The target is a JAB domain-containing protein from Cytophagales.

Target sequence: MKISFYRWLCLTIGLRRRGKGIRESGAFLIGKVGSTRISKIIFYDELDPNAFKSGIIELEGLGHGKLAEMLKNFRGEVLADIHTHPIGCSTRQSDSDRRHPMVRLKGHIAFIAPDFALNKFLMPKDCSAYLYEGSFKWRTLYDRDFPLKVVIV

Starting minibinder sequence: SGNIDPEIMRVLENRVYAVLAAGGVTPEEDREILELTRLLLQGTPEEKEEAKRKMRALTAKVRRRAQ

Folding the sequences together gives this model.
């Protein structure tokens, strides 16, 4: 996957402002159908205004319906999701993270950003990346297999 | 990568804040932002100066819409 530098700033600043330095935040990373380029970001609170008040959100009911409508209008699909972990915590998936995939499709990618995304110079390599293999099984993607690159445009 | 002109970074960050406050931009604005970003990062000195002016003007337009 590729993301423009501008859109990477939109993501990281958006996560940081939503997290307020005290809570986790998250977003879907969207591309046009058939593309591996991230071209739209949907923050979870855009789907459910209370998404960040009770911690990590499982989108149910209305949130999934709104996502489906936005994807249809954009002619897009979910390429990945990202959420943040607290200051000083690891970016390993928790047991809850592993049991509650935001997208239950084999090949889906989840990112976890450190320290509530507070670092102004946060880059994709500072995140952990996980590949969903189905049946709540995940594979960690390291180094040269890291699935996201920031590009100029 | 870590050697981007601080003024260019400020222009880009101010643009991001304006978009977040407005709740998004039109598809045409999004395409223009991406092209201006390319010019800010990869353009000639003249292209960079023009892109700064255009980006600031677009940021002001988006901020007015958010009010």

All structures and outcomes described here are computed predictions of the interface, and none has been measured in the lab.

The first variant, P27E, is predicted to stabilize the complex greatly. P27, in helix 2 of the binder, has no lasting contact with the target. The glutamate forms a salt bridge with target K32 and rests against target F74. The gain probably comes from giving an unused position a negative charge on a side chain long enough to reach the lysine. This variant becomes the current lead.

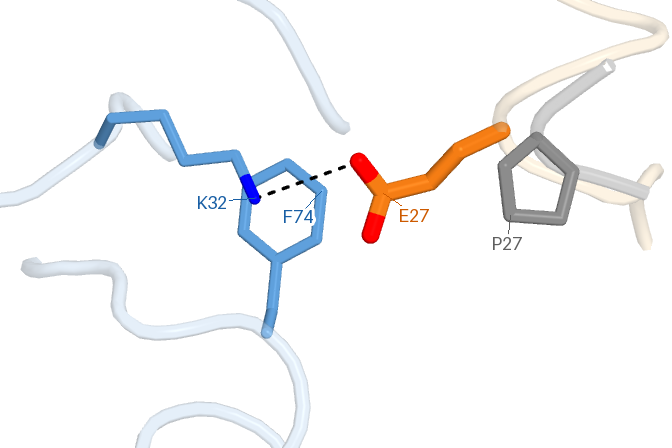
P27E is shown with target K32 and F74, with the old side chain in gray, the new one in orange and target residues in blue. These views use one predicted model apiece and draw its polar contacts as dashes; the text goes by what most predictions agree on, which may be fewer bonds.

With L20V, predicted affinity is much lower than for the current lead. The leucine, in binder helix 1, lies against target I13 and F43, while valine makes no steady contact at all. Both side chains are hydrophobic, but valine is a carbon shorter and seems unable to span the gap. Its branching next to the backbone also suits a helix less well. L20 stays.

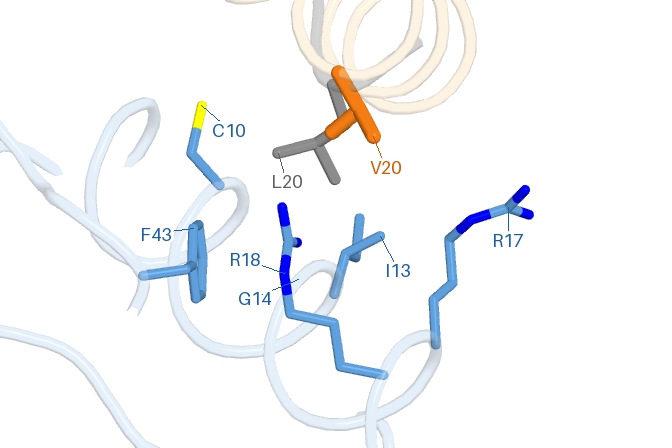
L20V is shown with target C10, I13, G14, R17, R18 and F43.

S1F+K52M is expected to hurt. In the binder's N-terminal loop, S1 only grazes target F5 and M123, whereas phenylalanine settles against both and also reaches V150 and I152. Position 52, in binder helix 3, stays clear of the target as either lysine or methionine. The added hydrophobic contact does not explain the decline, and this variant cannot separate the effects of its two mutations. The pair is dropped.

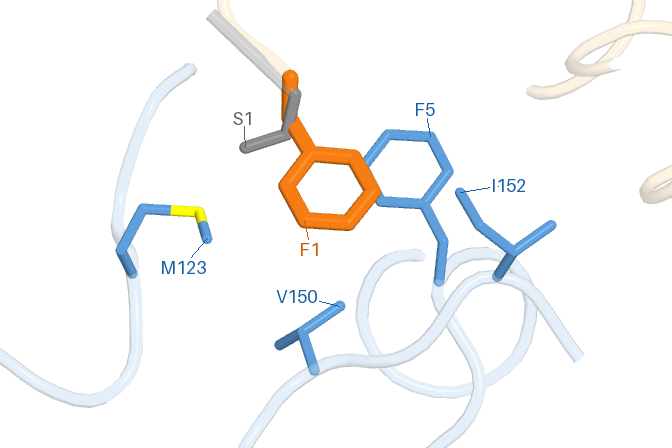
S1F is shown with target F5, M123, V150 and I152.

D30E is predicted to destabilize the complex severely. D30, in binder helix 2, forms a salt bridge with target R7, and the glutamate keeps it. The losses appear elsewhere: binder L20 leaves target I13, binder T37 leaves target Y6, and binder E27 no longer pairs with target K32. One reading is that the longer side chain can hold the arginine only by shifting the binder out of position. The current lead keeps D30.

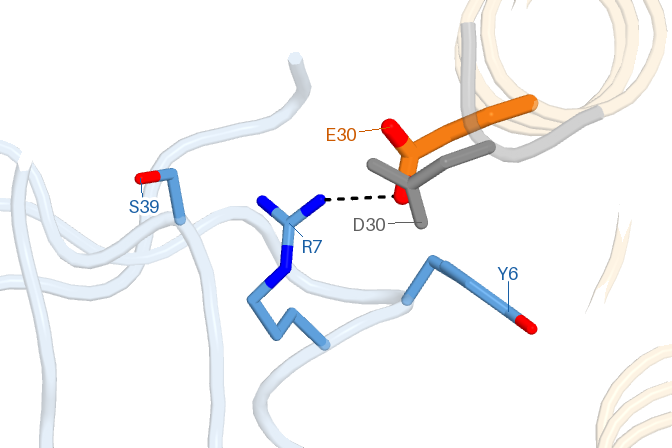
D30E is shown with target Y6, R7 and S39.

Predicted affinity is far lower for L12E. In the current lead, L12 of binder helix 1 sits against target F5 and L9. With glutamate there, the binder cannot be placed reliably on the target, so there are no new contacts to interpret. The likely cost is a charge pushed into a hydrophobic patch, where it would shed water without finding a partner. The mutation is discarded.

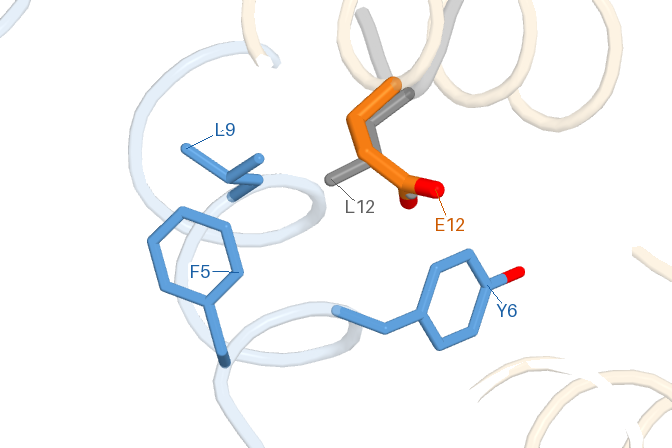
L12E is shown with target F5, Y6 and L9.

L41Y is expected to hurt badly. L41, in binder helix 2, contacts target I152 in the current lead, and the tyrosine variant gives no trustworthy binding arrangement. A rigid ring tipped with a hydroxyl may be too large or too polar for the space that leucine fills, though the uncertain structure cannot confirm this. L41 is retained.

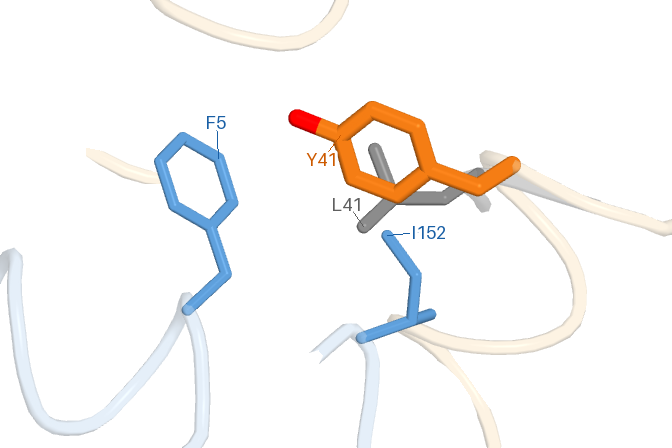
L41Y is shown with target F5 and I152.

For S1F+N14D, predicted affinity is higher. Phenylalanine again turns the serine's glancing contact into hydrophobic packing with target F5, M123, V150 and I152. Position 14, in binder helix 1, does not engage the target as asparagine or as aspartate.

The ring is the visible change at the interface, but it cannot be given sole credit. It makes the same contacts in S1F+K52M, which fares worse, so the accompanying mutation evidently matters, perhaps through the binder's own fold or charge. Both S1F and N14D join P27E in the current lead.

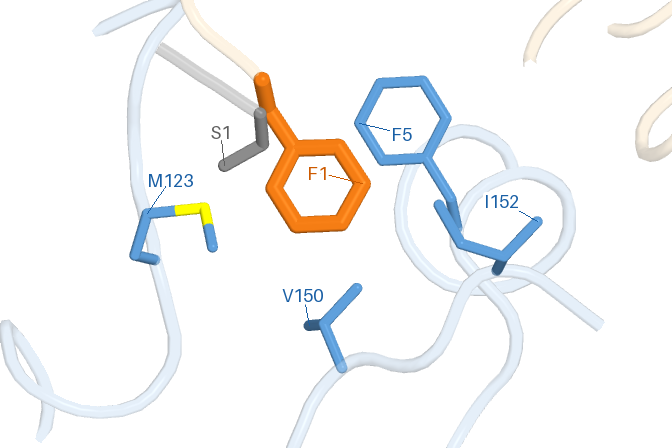
S1F is shown beside target F5, M123, V150 and I152.

I4Y is predicted to destabilize the complex substantially. I4, in the binder's N-terminal loop, leans on target F5, and tyrosine hardly reaches that ring despite being larger. Elsewhere, binder R38 gains contact with target I152 while binder L20 loses target G14. The compact isoleucine appears to fit beside F5 in a way that a long, flat ring cannot, and it stays in the current lead.

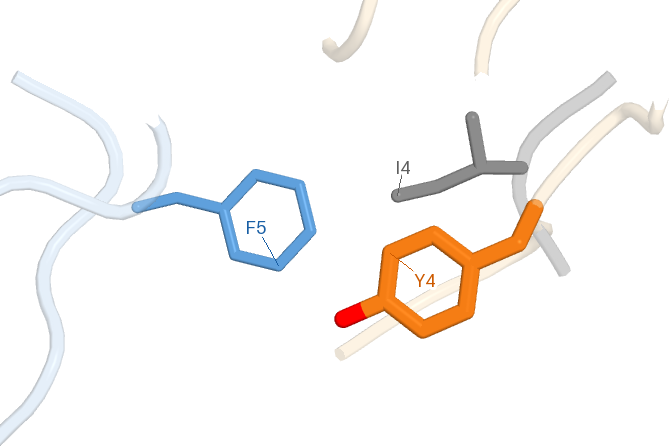
I4Y is shown with target F5.

L12F brings a large drop in predicted affinity. The leucine touches both target F5 and L9, but phenylalanine keeps only F5, and binder T37 comes away from target Y6. Taken with L12E, this suggests that position 12 needs the shape of leucine as well as its hydrophobicity, since a ring may hold the neighboring surfaces apart. The mutation is not kept.

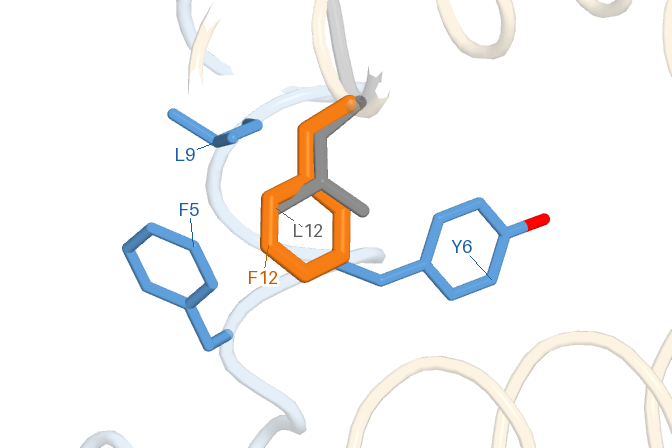
L12F is shown with target F5, Y6 and L9.

E27L is expected to hurt. Leucine gives up the salt bridge with target K32 and does not preserve the contact with target F74, even though it is hydrophobic. A new contact between binder R38 and target I152 does not make up the difference. Like the original proline, leucine leaves this site unused, which supports the idea that the glutamate's charge and reach are what count. E27 remains.

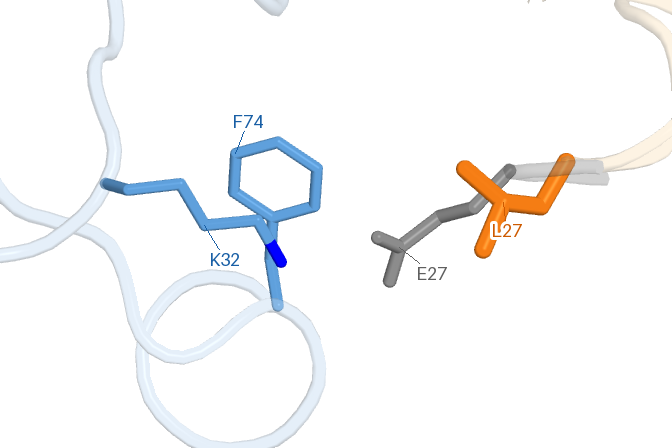
E27L is shown with target K32 and F74.

Predicted affinity falls sharply with F1A+E27V. Alanine loses the hold that binder F1 has on target F5, M123, V150 and I152, and valine loses the contacts of binder E27 with target K32 and F74. The decline is larger than for E27L alone, which would fit a contribution from the phenylalanine. However, valine and leucine are not equivalent, so the share of each mutation is uncertain. Neither is carried forward.

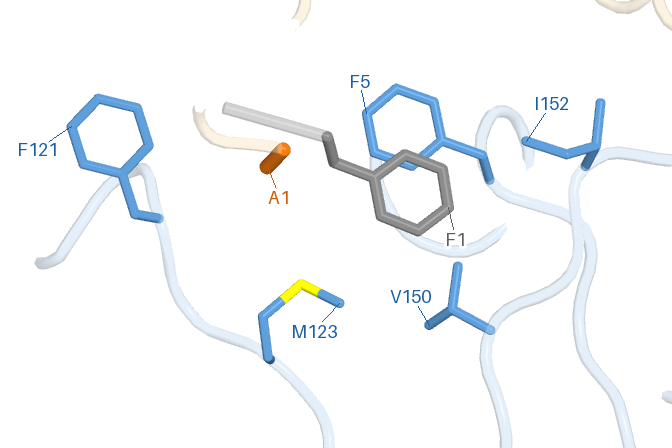
F1A is shown with target F5, F121, M123, V150 and I152.

D30E, now made in a lead that carries S1F+N14D, is again predicted to destabilize the complex severely. The salt bridge with target R7 survives, but binder E27 loses target K32 and F74, and binder L20 loses target G14. New contacts of binder E13 with target I13 and binder R38 with target I152 do not compensate. The loss of the K32 pairing in both backgrounds suggests that side-chain length at position 30 affects how the neighboring helical turn meets the target. D30 stays.

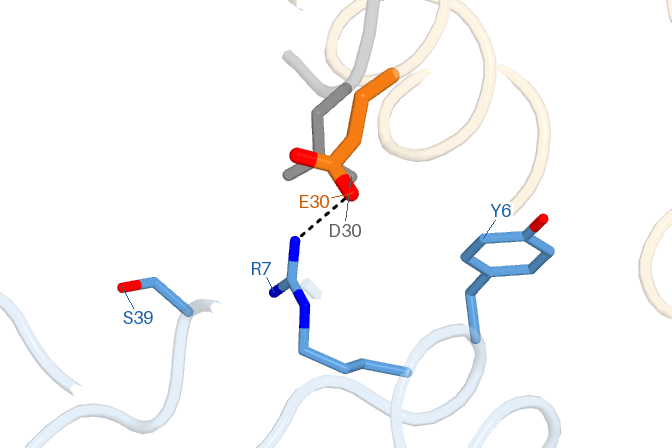
D30E is shown beside target Y6, R7 and S39.

L20M+G23V leaves predicted affinity about the same. Methionine trades the leucine's contacts with target I13 and G14 for one with target R17. In the binder loop after helix 1, G23 brushes target E46, and valine loses that faint contact. Binder E13 also picks up target I13, and binder R38 picks up target I152. A long, flexible side chain may be tolerated at position 20, although the two mutations could be offsetting each other. The current lead is unchanged.

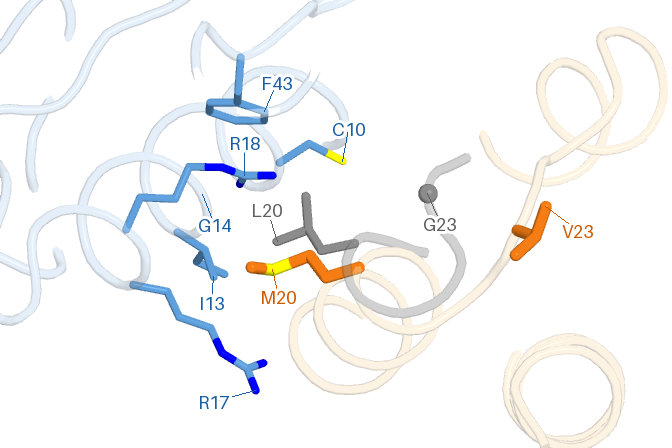
L20M and G23V are shown with target C10, I13, G14, R17, R18 and F43.

L20F is expected to hurt. The ring keeps the leucine's contacts with target I13 and G14 and extends to C10, R17 and F43. Meanwhile, binder E27 loses target F74 and binder R38 gains target I152. The broader contact at position 20 does not account for the outcome, but the ring may crowd the site. With valine apparently too short and phenylalanine perhaps too bulky, a medium-sized aliphatic side chain looks best suited, and L20 is retained.

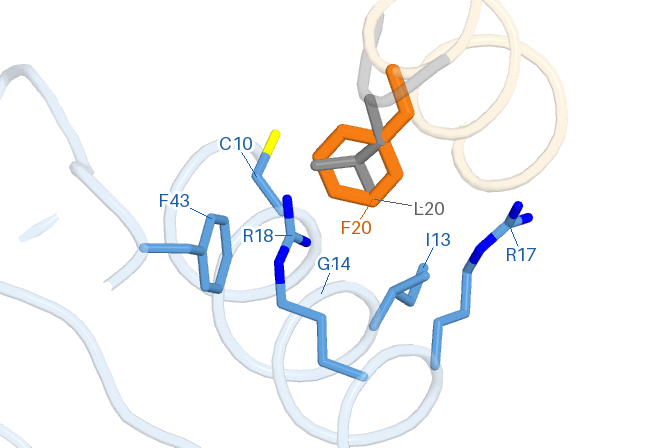
L20F is shown with target C10, I13, G14, R17, R18 and F43.

With T37Y, predicted affinity is much lower. T37, in binder helix 2, rests on target Y6, and tyrosine keeps that contact while adding target F5. On binder helix 1, however, L12 loses target L9 and R15 loses target Y6. The large ring plausibly wedges into an already filled part of the interface and displaces the adjacent helix. The threonine stays.

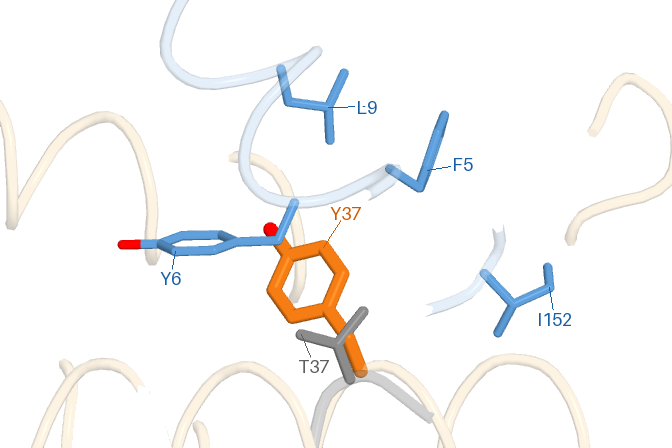
T37Y is shown with target F5, Y6, L9 and I152.

D30N is predicted to destabilize the complex strongly. Asparagine is close to aspartate in size but has no charge, and it makes no steady contact with target R7 or any other target residue. Binder E27 also loses its salt bridge with target K32 and binder L20 loses target G14, while binder E13 gains target I13. Together with D30E, this implies that the position needs both a negative charge and a short side chain. D30 is kept.

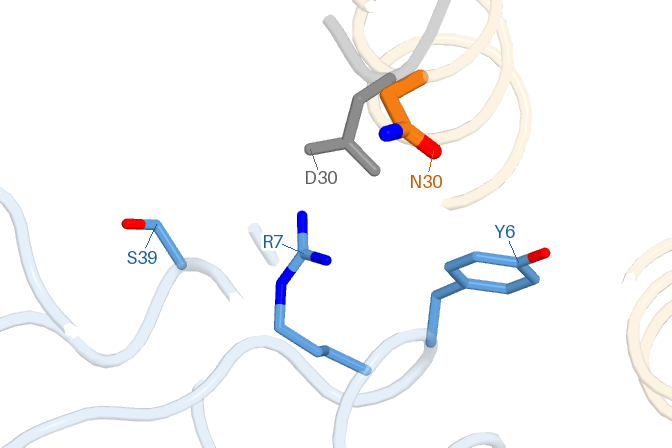
D30N is shown with target Y6, R7 and S39.

R15I is expected to help. R15, in binder helix 1, lies against target Y6, which the isoleucine only skims. Binder L12 also loses target L9, and binder E27 loses target F74, so the contacts do not explain the gain. Removing a positive charge near an arginine-rich target helix might be favorable, but that is conjecture. The mutation enters the current lead.

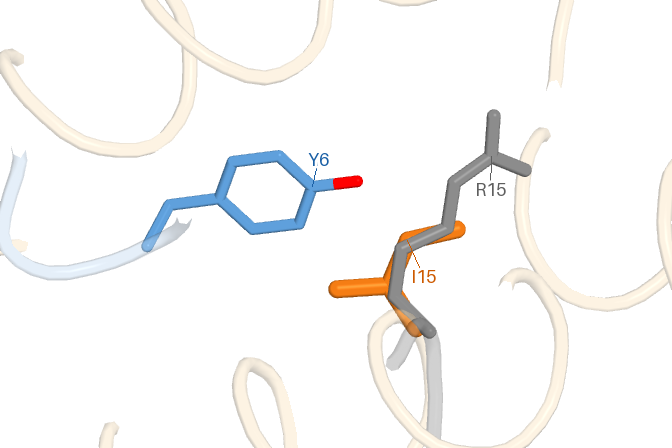
R15I is shown with target Y6.

The best design overall carries S1F+N14D+R15I+P27E. Its predicted affinity is far higher than that of the starting minibinder, and its interface is modelled with confidence.

Final sequence: FGNIDPEIMRVLEDIVYAVLAAGGVTEEEDREILELTRLLLQGTPEEKEEAKRKMRALTAKVRRRAQ

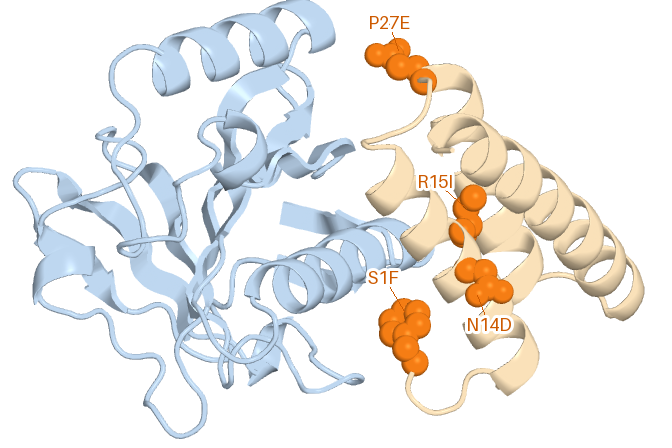
The whole final complex is shown with the target in pale blue, the binder in pale orange and the side chains that differ from the start as orange spheres.

The predictions favor a binder that covers the hydrophobic face of the target helix bearing F5, Y6, L9 and I13 with closely fitting, mostly aliphatic side chains. Binder I4, M9, L12 and L41 gather around target F5, while binder V16, I33, L34 and T37 surround target Y6. Binder V16, Y17 and L20 cover target I13, with leucine the preferred size at position 20. Binder R38, L41 and Q42 meet the target's C-terminal end around I152. A phenylalanine at binder position 1 adds contact with target F5, V150 and I152, although its benefit is seen only in combination with N14D.

Two acidic binder residues complete the favored interface: a short aspartate at position 30 for target R7, and a glutamate at position 27 for target K32. Isoleucine is preferred to arginine at binder position 15, for reasons that remain unclear.

The predictions disfavor aromatic rings at binder positions 4, 12, 20, 37 and 41, even where a ring touches more of the target. They also argue against a charge like glutamate's at position 12, shortening the side chain at position 20, lengthening the acid at position 30, and removing the charge at either 27 or 30.